# Mutating a nanobody against a bacterial dodecin domain-containing protein

The target was a bacterial dodecin domain-containing protein: MKIETKYSYEKTWSLTSEADLLKIIAEEVGDADPEGTLVYIKEVIKTGKEITVGSCKFRVKKEEK

The starting nanobody, numbered sequentially along its chain, was: DVQLVESGGGLVQAGGSLRLSCAASGFTFTIVRMYWGRQAPGKGREWVSGIRLRDGKTYYASSVKGRFTISRDNAKNTLYLQMNNLKPEDTALYYCATLVFIDGPIPSLKLYWGQGTQVTVSS

This is the structural model for those sequences.
């Protein structure tokens, strides 16, 4: 699963590594367990939804072929 | 809206015990995690303990492990922190925090904080 993020002040989505996803989660929600929060986020976005985490949106990178 | 109200703080002698409560209301959301944090005068905010509601996994800061116990009453949407063998360095404003999932057109995860309850441990 490839995950993109976009901060509210950004115009474009960026492909984001798992390490950076964890940093974003920790920063945006002050979370002591960003790994567990990422698991929850993945379960939401794998259905095709995007989710807002603080000021940052998360989504699964669209297809390809 | 989510509202969090802490209670159970007070003045206690070293070696004593207190039980903190946090009542959560405003139930248009799914609670993902609940936490206790604290802030002592002149120090930054510190996470004390947390519980993940899906599976009940608990977390404790090393400074409180073995002395503090986090628990939750699902029926009452109430979070507890049992604090035993209290020490003067436990003196702080204790906050309840709740990470919630808000479903809707744009789902979101938000962290809500209560106003805090004061715990003062005298030597």

All structures and effects on binding described here came from computation, and none was measured experimentally.

## 1. M34E/R52N

The M34E/R52N mutant was built from the starting nanobody and was predicted to be the stronger binder. In CDR2, R52 had formed a salt bridge with target D33, whereas N52 made no lasting contact. Position 34 in CDR1 had no stable contact as either methionine or glutamate.

The gains appeared nearby: binder R33 formed a salt bridge with target D31, and binder Y35 settled against target D31 and A32. Removing one arginine may have let CDR1 fit this acidic loop better, although neither mutation was tested alone. This mutant became the working design.

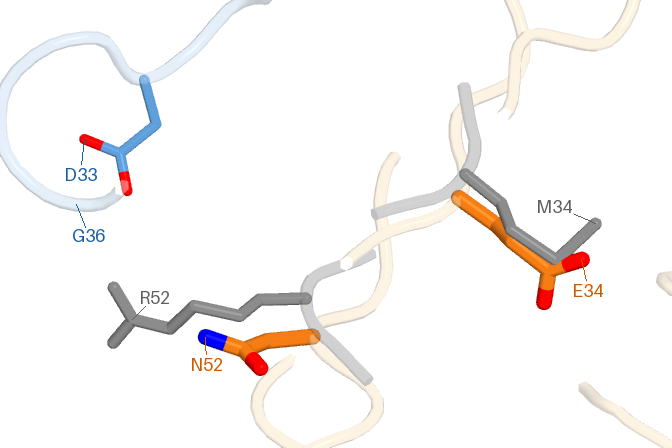
R52N and M34E are shown near target D33 and G36, with old side chains in gray, new ones in orange and target residues in blue. Throughout, dashed lines are the polar contacts of just the one model drawn; the text counts only contacts that most of the models share.

## 2. L99R/P107S

The predicted effect of L99R/P107S was much weaker binding. In CDR3, L99 had only grazed target V29, D31 and T37, while P107 shared a backbone hydrogen bond with target T52. The mutant could not be placed reliably, so its contacts were unknown. Arginine may have been hard to accommodate, or serine may have loosened the loop. Neither was kept.

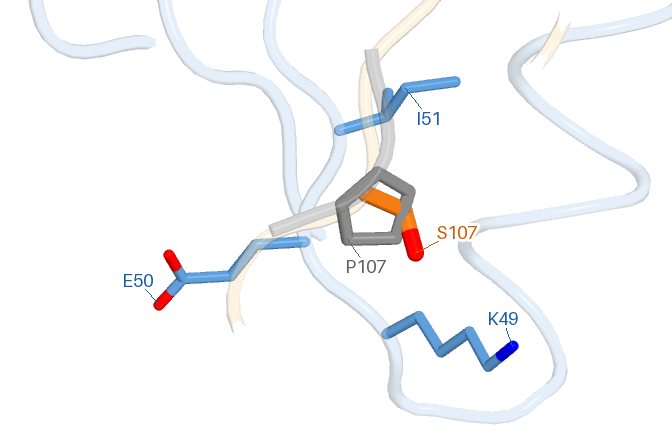
P107S is shown with target K49, E50 and I51.

## 3. R33P/P107F

Next came R33P/P107F, which greatly diminished predicted binding. Binder R33 had paired with target D31, lain against G36 and T37, and hydrogen-bonded to T37. Proline has neither its charge nor its hydrogen-bond donors, and phenylalanine added bulk where CDR3 met the target strand at T52. With no trustworthy model of the complex, the cause stayed open, and the working design stood.

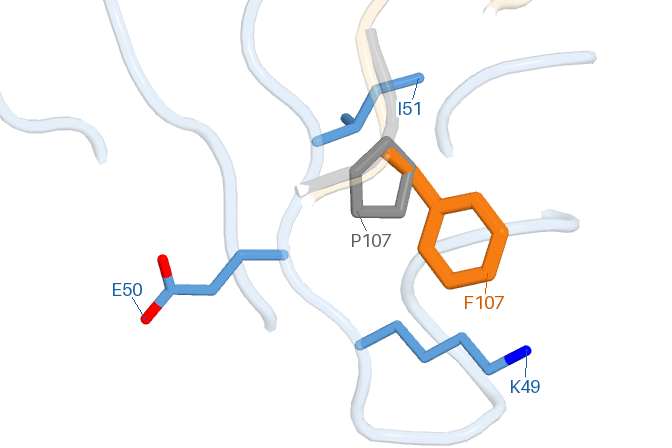
P107F is shown beside target K49, E50 and I51.

## 4. R33Y/S108V/L111I

The R33Y/S108V/L111I mutant, made from the working design, was modelled as the weaker binder. Y33 rested against target D33 but lacked the arginine's bonds to D31 and T37. In CDR3, V108 only brushed target I51 and T52, where serine had packed against T52, and I111 held target V29 but released D31.

Binder Y35 also lost its packing against target D31, and binder R54 its salt bridge to target E43. The losses were too scattered to assign to one mutation, and all three mutations were dropped.

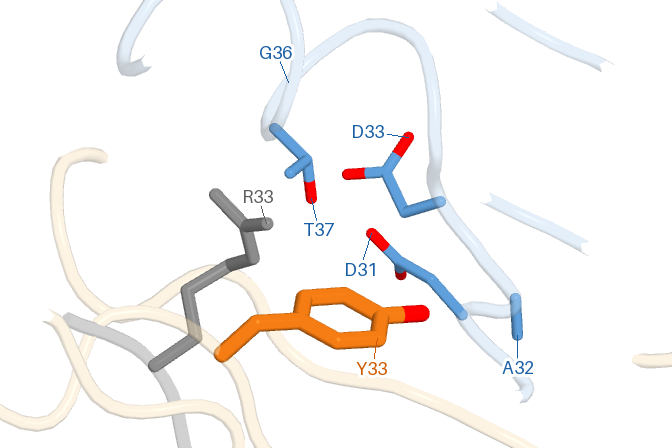
R33Y is shown with target D31, A32, D33, G36 and T37.

## 5. R33G/R54S/L111Y

The expected effect of R33G/R54S/L111Y was weaker binding. Shortening the arginines removed their salt bridges to target D31 and E43, and binder Y35 lost its hydrogen bond to D31. Y111 preserved the leucine's packing against target V29 and D31 and added its own hydrogen bond to D31. That apparently did not cover the other losses at these acidic residues, so the working design was retained.

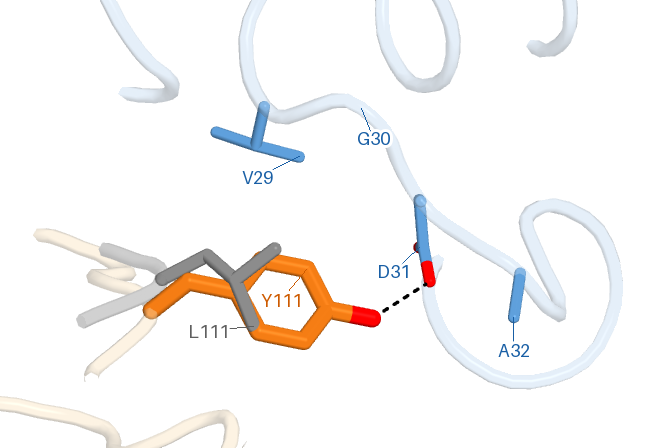
L111Y is shown against target V29, G30, D31 and A32.

## 6. R33I/L111Q

When R33I/L111Q was examined, computed binding was diminished. I33 touched target D33 and T37 without the arginine's polar bonds, and Q111 traded the leucine's packing for a hydrogen bond to the backbone of target V29. Binder N52 and Y59 picked up target D33, and binder L99 closed on V29, but the hydrogen bond from binder Y35 to target D31 disappeared again. The new contacts seemed a poor substitute for the hold on D31, and the mutant was set aside.

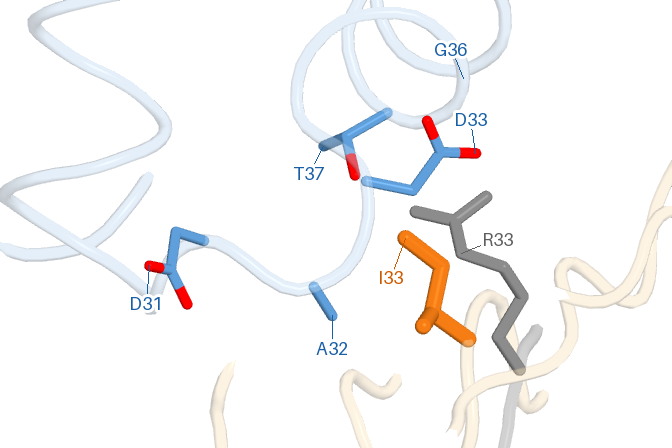
R33I is shown among target D31, A32, D33, G36 and T37.

## 7. D103T/I106M/L111I

The D103T/I106M/L111I mutant was predicted to bind more weakly than the working design. In CDR3, D103 had formed a salt bridge with target K49, I106 had skimmed target T52, and L111 had leaned on target V29 and D31. Threonine removed a charge and isoleucine moved a branch closer to the backbone, but the mutant's placement was too uncertain for contacts to explain the result. It was not carried forward.

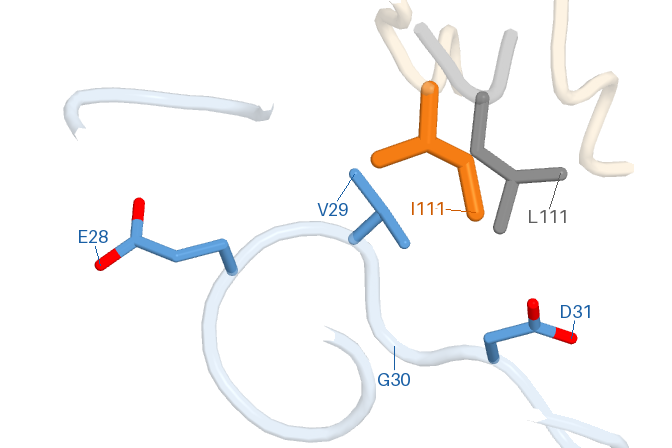
L111I is shown with target E28, V29, G30 and D31.

## 8. F101L/S108I

The predicted effect of F101L/S108I was stronger binding. F101 in CDR3 had covered a hydrophobic patch formed by target Y40 and V44 on the helix and I51 on the strand. Leucine kept Y40 and I51 but gave up V44, while I108 lay against target T52 as serine had.

Binder I106 now packed against target E50 and I51, and the salt bridge from binder D103 to target K49 was lost. The pair may have let CDR3 settle more closely along the strand, though their separate shares were unknown. Both entered the working design.

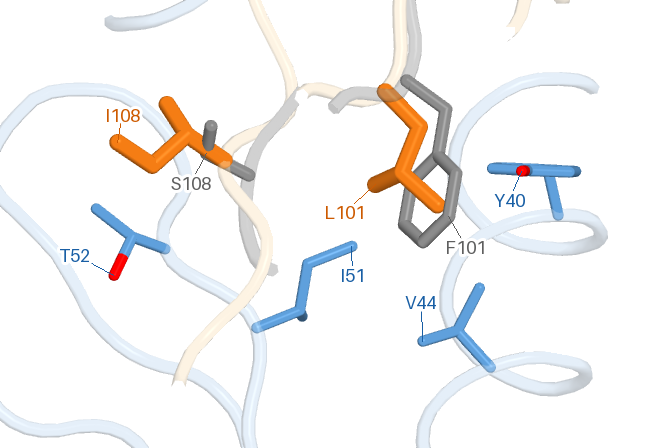
F101L and S108I are shown with target Y40, V44, I51 and T52.

## 9. I106A/P107V

With I106A/P107V, modelled binding was diminished. A106 no longer reached target E50 and I51. V107 preserved the backbone hydrogen bond to target T52 and added packing against I51, while binder R33 gained contact with target D33. Plausibly, valine supplied too little to replace the nonpolar surface removed next door. The working design stayed as it was.

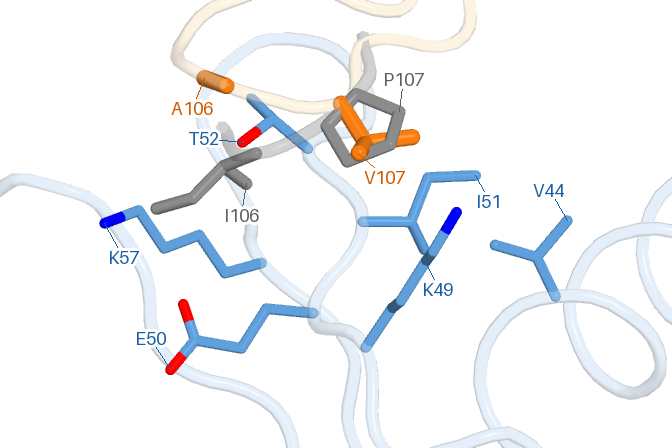
P107V and I106A are shown near target V44, K49, E50, I51, T52 and K57.

## 10. R33E/E34T/I108T

The R33E/E34T/I108T mutant came out as the weaker predicted binder. E33 put a negative charge close to target D31 and D33, so repulsion probably replaced the arginine's attraction. Binder Y35 lost both its hydrogen bond and its packing with target D31, and binder L111 also lost that residue. T34 remained uninvolved and T108 still touched target T52, leaving the charge reversal as the likeliest, though unproven, cause. None was adopted.

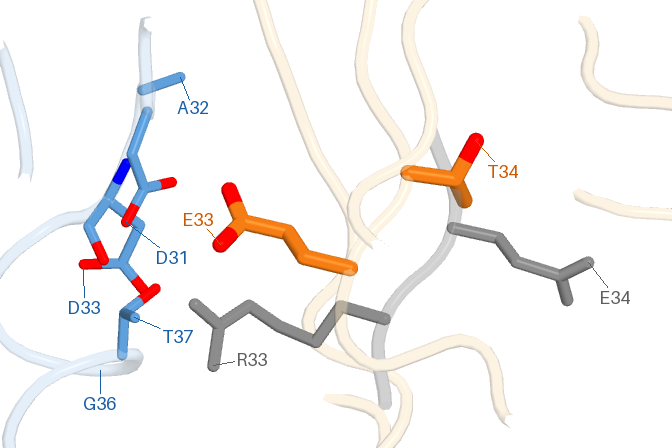
R33E and E34T are shown with target D31, A32, D33, G36 and T37.

## 11. R33Y/L101F/I108T

The expected effect of R33Y/L101F/I108T was far weaker binding. Y33 lay against target D31 and A32 without the arginine's polar bonds, and binder Y35 lost its hydrogen bond to D31. T108 stayed on target T52.

CDR3 returned to its earlier contacts: F101 reached target V44, D103 paired with target K49, and I106 left target E50 and I51. The mutant thus appeared to undo the previous gain while also disturbing CDR1, and it was discarded.

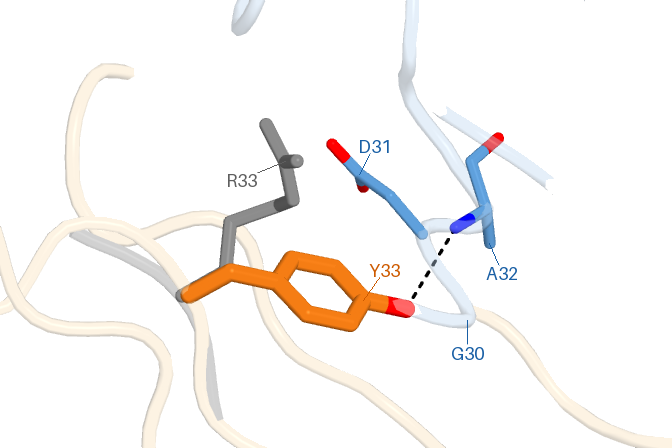
R33Y is shown near target G30, D31 and A32, with the old binder laid onto the new pose.

## 12. Y35F/P107L

On examination, Y35F/P107L sharply diminished predicted binding. F35 still touched target D31 but had no hydroxyl to bond with it, and lost A32. L107 kept the backbone bond to target T52 and added packing against K49 and I51, while binder L109 reached target V53.

Binder R33 lost its bond to the backbone of target G36, and binder I106 left target E50 and I51. The missing hydroxyl was a plausible cause, but this mutant alone could not separate the mutations. The working design was unchanged.

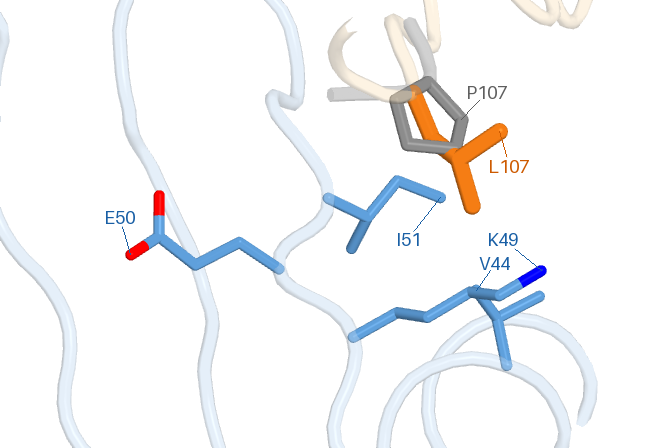
P107L is shown with target V44, K49, E50 and I51.

## 13. L109T/L111I

The L109T/L111I mutant was computed to be a much weaker binder than the working design. L109 had sat between the target's helix and strand, touching Y40, I41 and I51 while its backbone bonded to T52. L111 had covered target V29 and D31. No dependable binding mode emerged for the mutant. A short, polar threonine would probably fill that hydrophobic site poorly, although L111I may have contributed. Both were rejected.

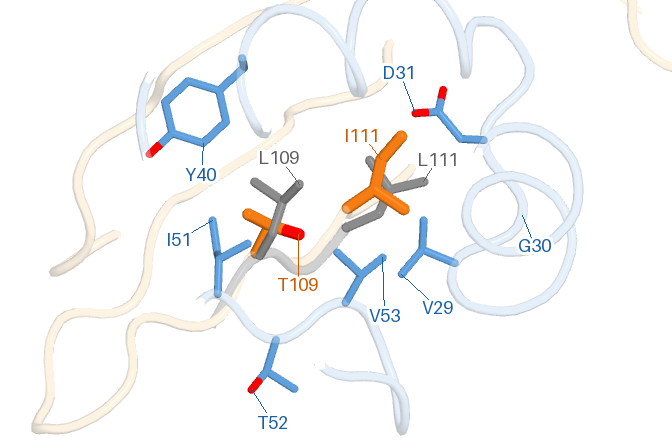
L109T and L111I are shown with target V29, G30, D31, Y40, I51, T52 and V53.

## 14. V32L/R33Y/I108T

The computed effect of V32L/R33Y/I108T was much weaker binding. L32 in CDR1 kept the valine's contact with target Y40, and T108 stayed against target T52, but Y33 retained only packing against target G36. Binder Y35 lost its hold on target D31, and binder L109 came away from target Y40. Both the acidic loop and the hydrophobic patch seemed less well engaged, and the mutant went no further.

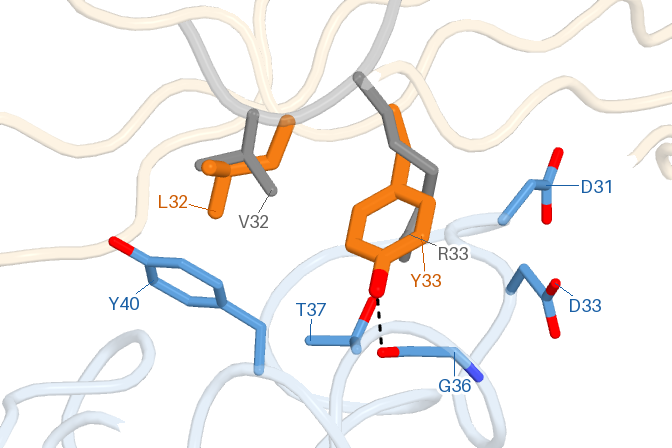
R33Y and V32L are shown near target D31, D33, G36, T37 and Y40.

## 15. R33T/D103E/P107L

With R33T/D103E/P107L, predicted binding was greatly enhanced. T33 gave up all the arginine's contacts, and E103, like the aspartate before it, made no persistent contact. L107 added packing against target K49 and I51 while keeping the backbone bond to T52. Binder I106 left target E50 and I51, but binder L109 gained target V53, L99 gained target T37, and framework W47 gained target D31.

The changes along the strand resembled those in Y35F/P107L, but here binder Y35 kept its hydrogen bond to target D31. This suggested that leucine suited position 107 and that R33 was dispensable if Y35 stayed fully engaged, although no mutation was isolated. All three joined the working design.

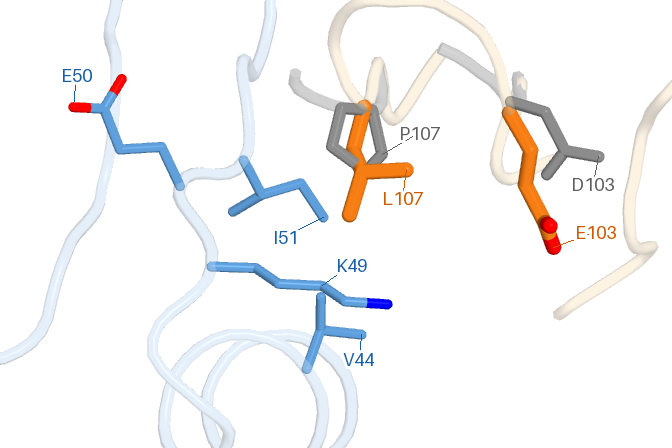
P107L and D103E are shown with target V44, K49, E50 and I51.

## 16. V32T/L101V/L107Y

The V32T/L101V/L107Y mutant, built from this new working design, was predicted to be the weaker binder by a wide margin. T32 still met target Y40, while the shorter V101 kept Y40 but lost target I51. Y107 retained the leucine's contacts and added target V44 and a backbone bond to E50.

However, binder L109 lost target Y40 and I51, and binder W47 lost target D31. The gains at position 107 apparently could not offset poorer packing in the middle of the hydrophobic patch, so these mutations were dropped.

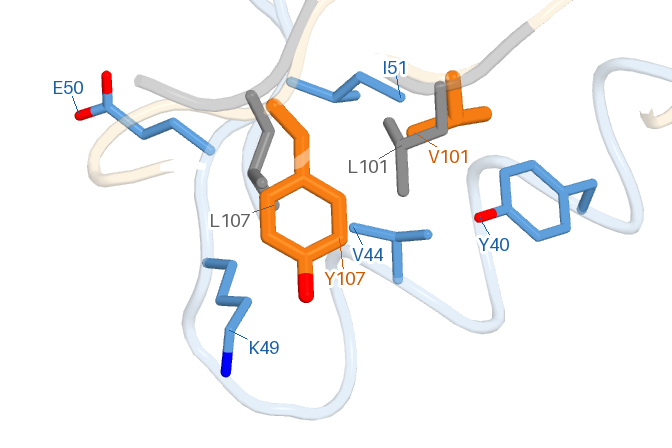
L107Y and L101V are shown with target Y40, V44, K49, E50 and I51.

## What this target wants from a binder

The best design was mutant 15, predicted to bind far more strongly than the start. It carried R33T/M34E/R52N/F101L/D103E/P107L/S108I.

Its sequence was: DVQLVESGGGLVQAGGSLRLSCAASGFTFTIVTEYWGRQAPGKGREWVSGINLRDGKTYYASSVKGRFTISRDNAKNTLYLQMNNLKPEDTALYYCATLVLIEGPILILKLYWGQGTQVTVSS

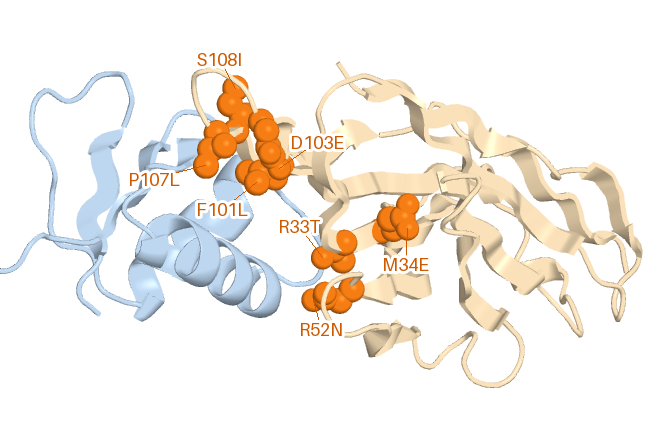
The whole final complex is shown with the target in pale blue, the binder in pale orange and side chains that differ from the start as orange spheres.

The predictions favored leucine-sized hydrophobic side chains in CDR3 where the target's helix met its strand. Binder L101 covered target Y40 and I51, L107 lay against target K49 and I51, and L109 reached target Y40, I41, I51 and V53. The backbones of binder residues 107 and 109 hydrogen-bonded to target T52. Along the helix, binder V32 and R54 rested on target Y40, R54 paired with target E43, and L99 touched target T37.

At the acidic loop, they favored a tyrosine at binder position 35, hydrogen-bonded to target D31, with binder W47 and L111 packed around that aspartate. Every mutant seen to lose this bond had weaker predicted binding. Salt bridges were more negotiable, since those from binder positions 33, 52 and 103 each disappeared in an improved design.

The predictions argued against a negative charge at binder position 33, a small polar residue at 109, and combinations that pulled Y35 off the acidic loop or L109 out of the hydrophobic patch, even when they added contacts elsewhere. Because every mutant carried several mutations, these preferences remained inferences about individual positions.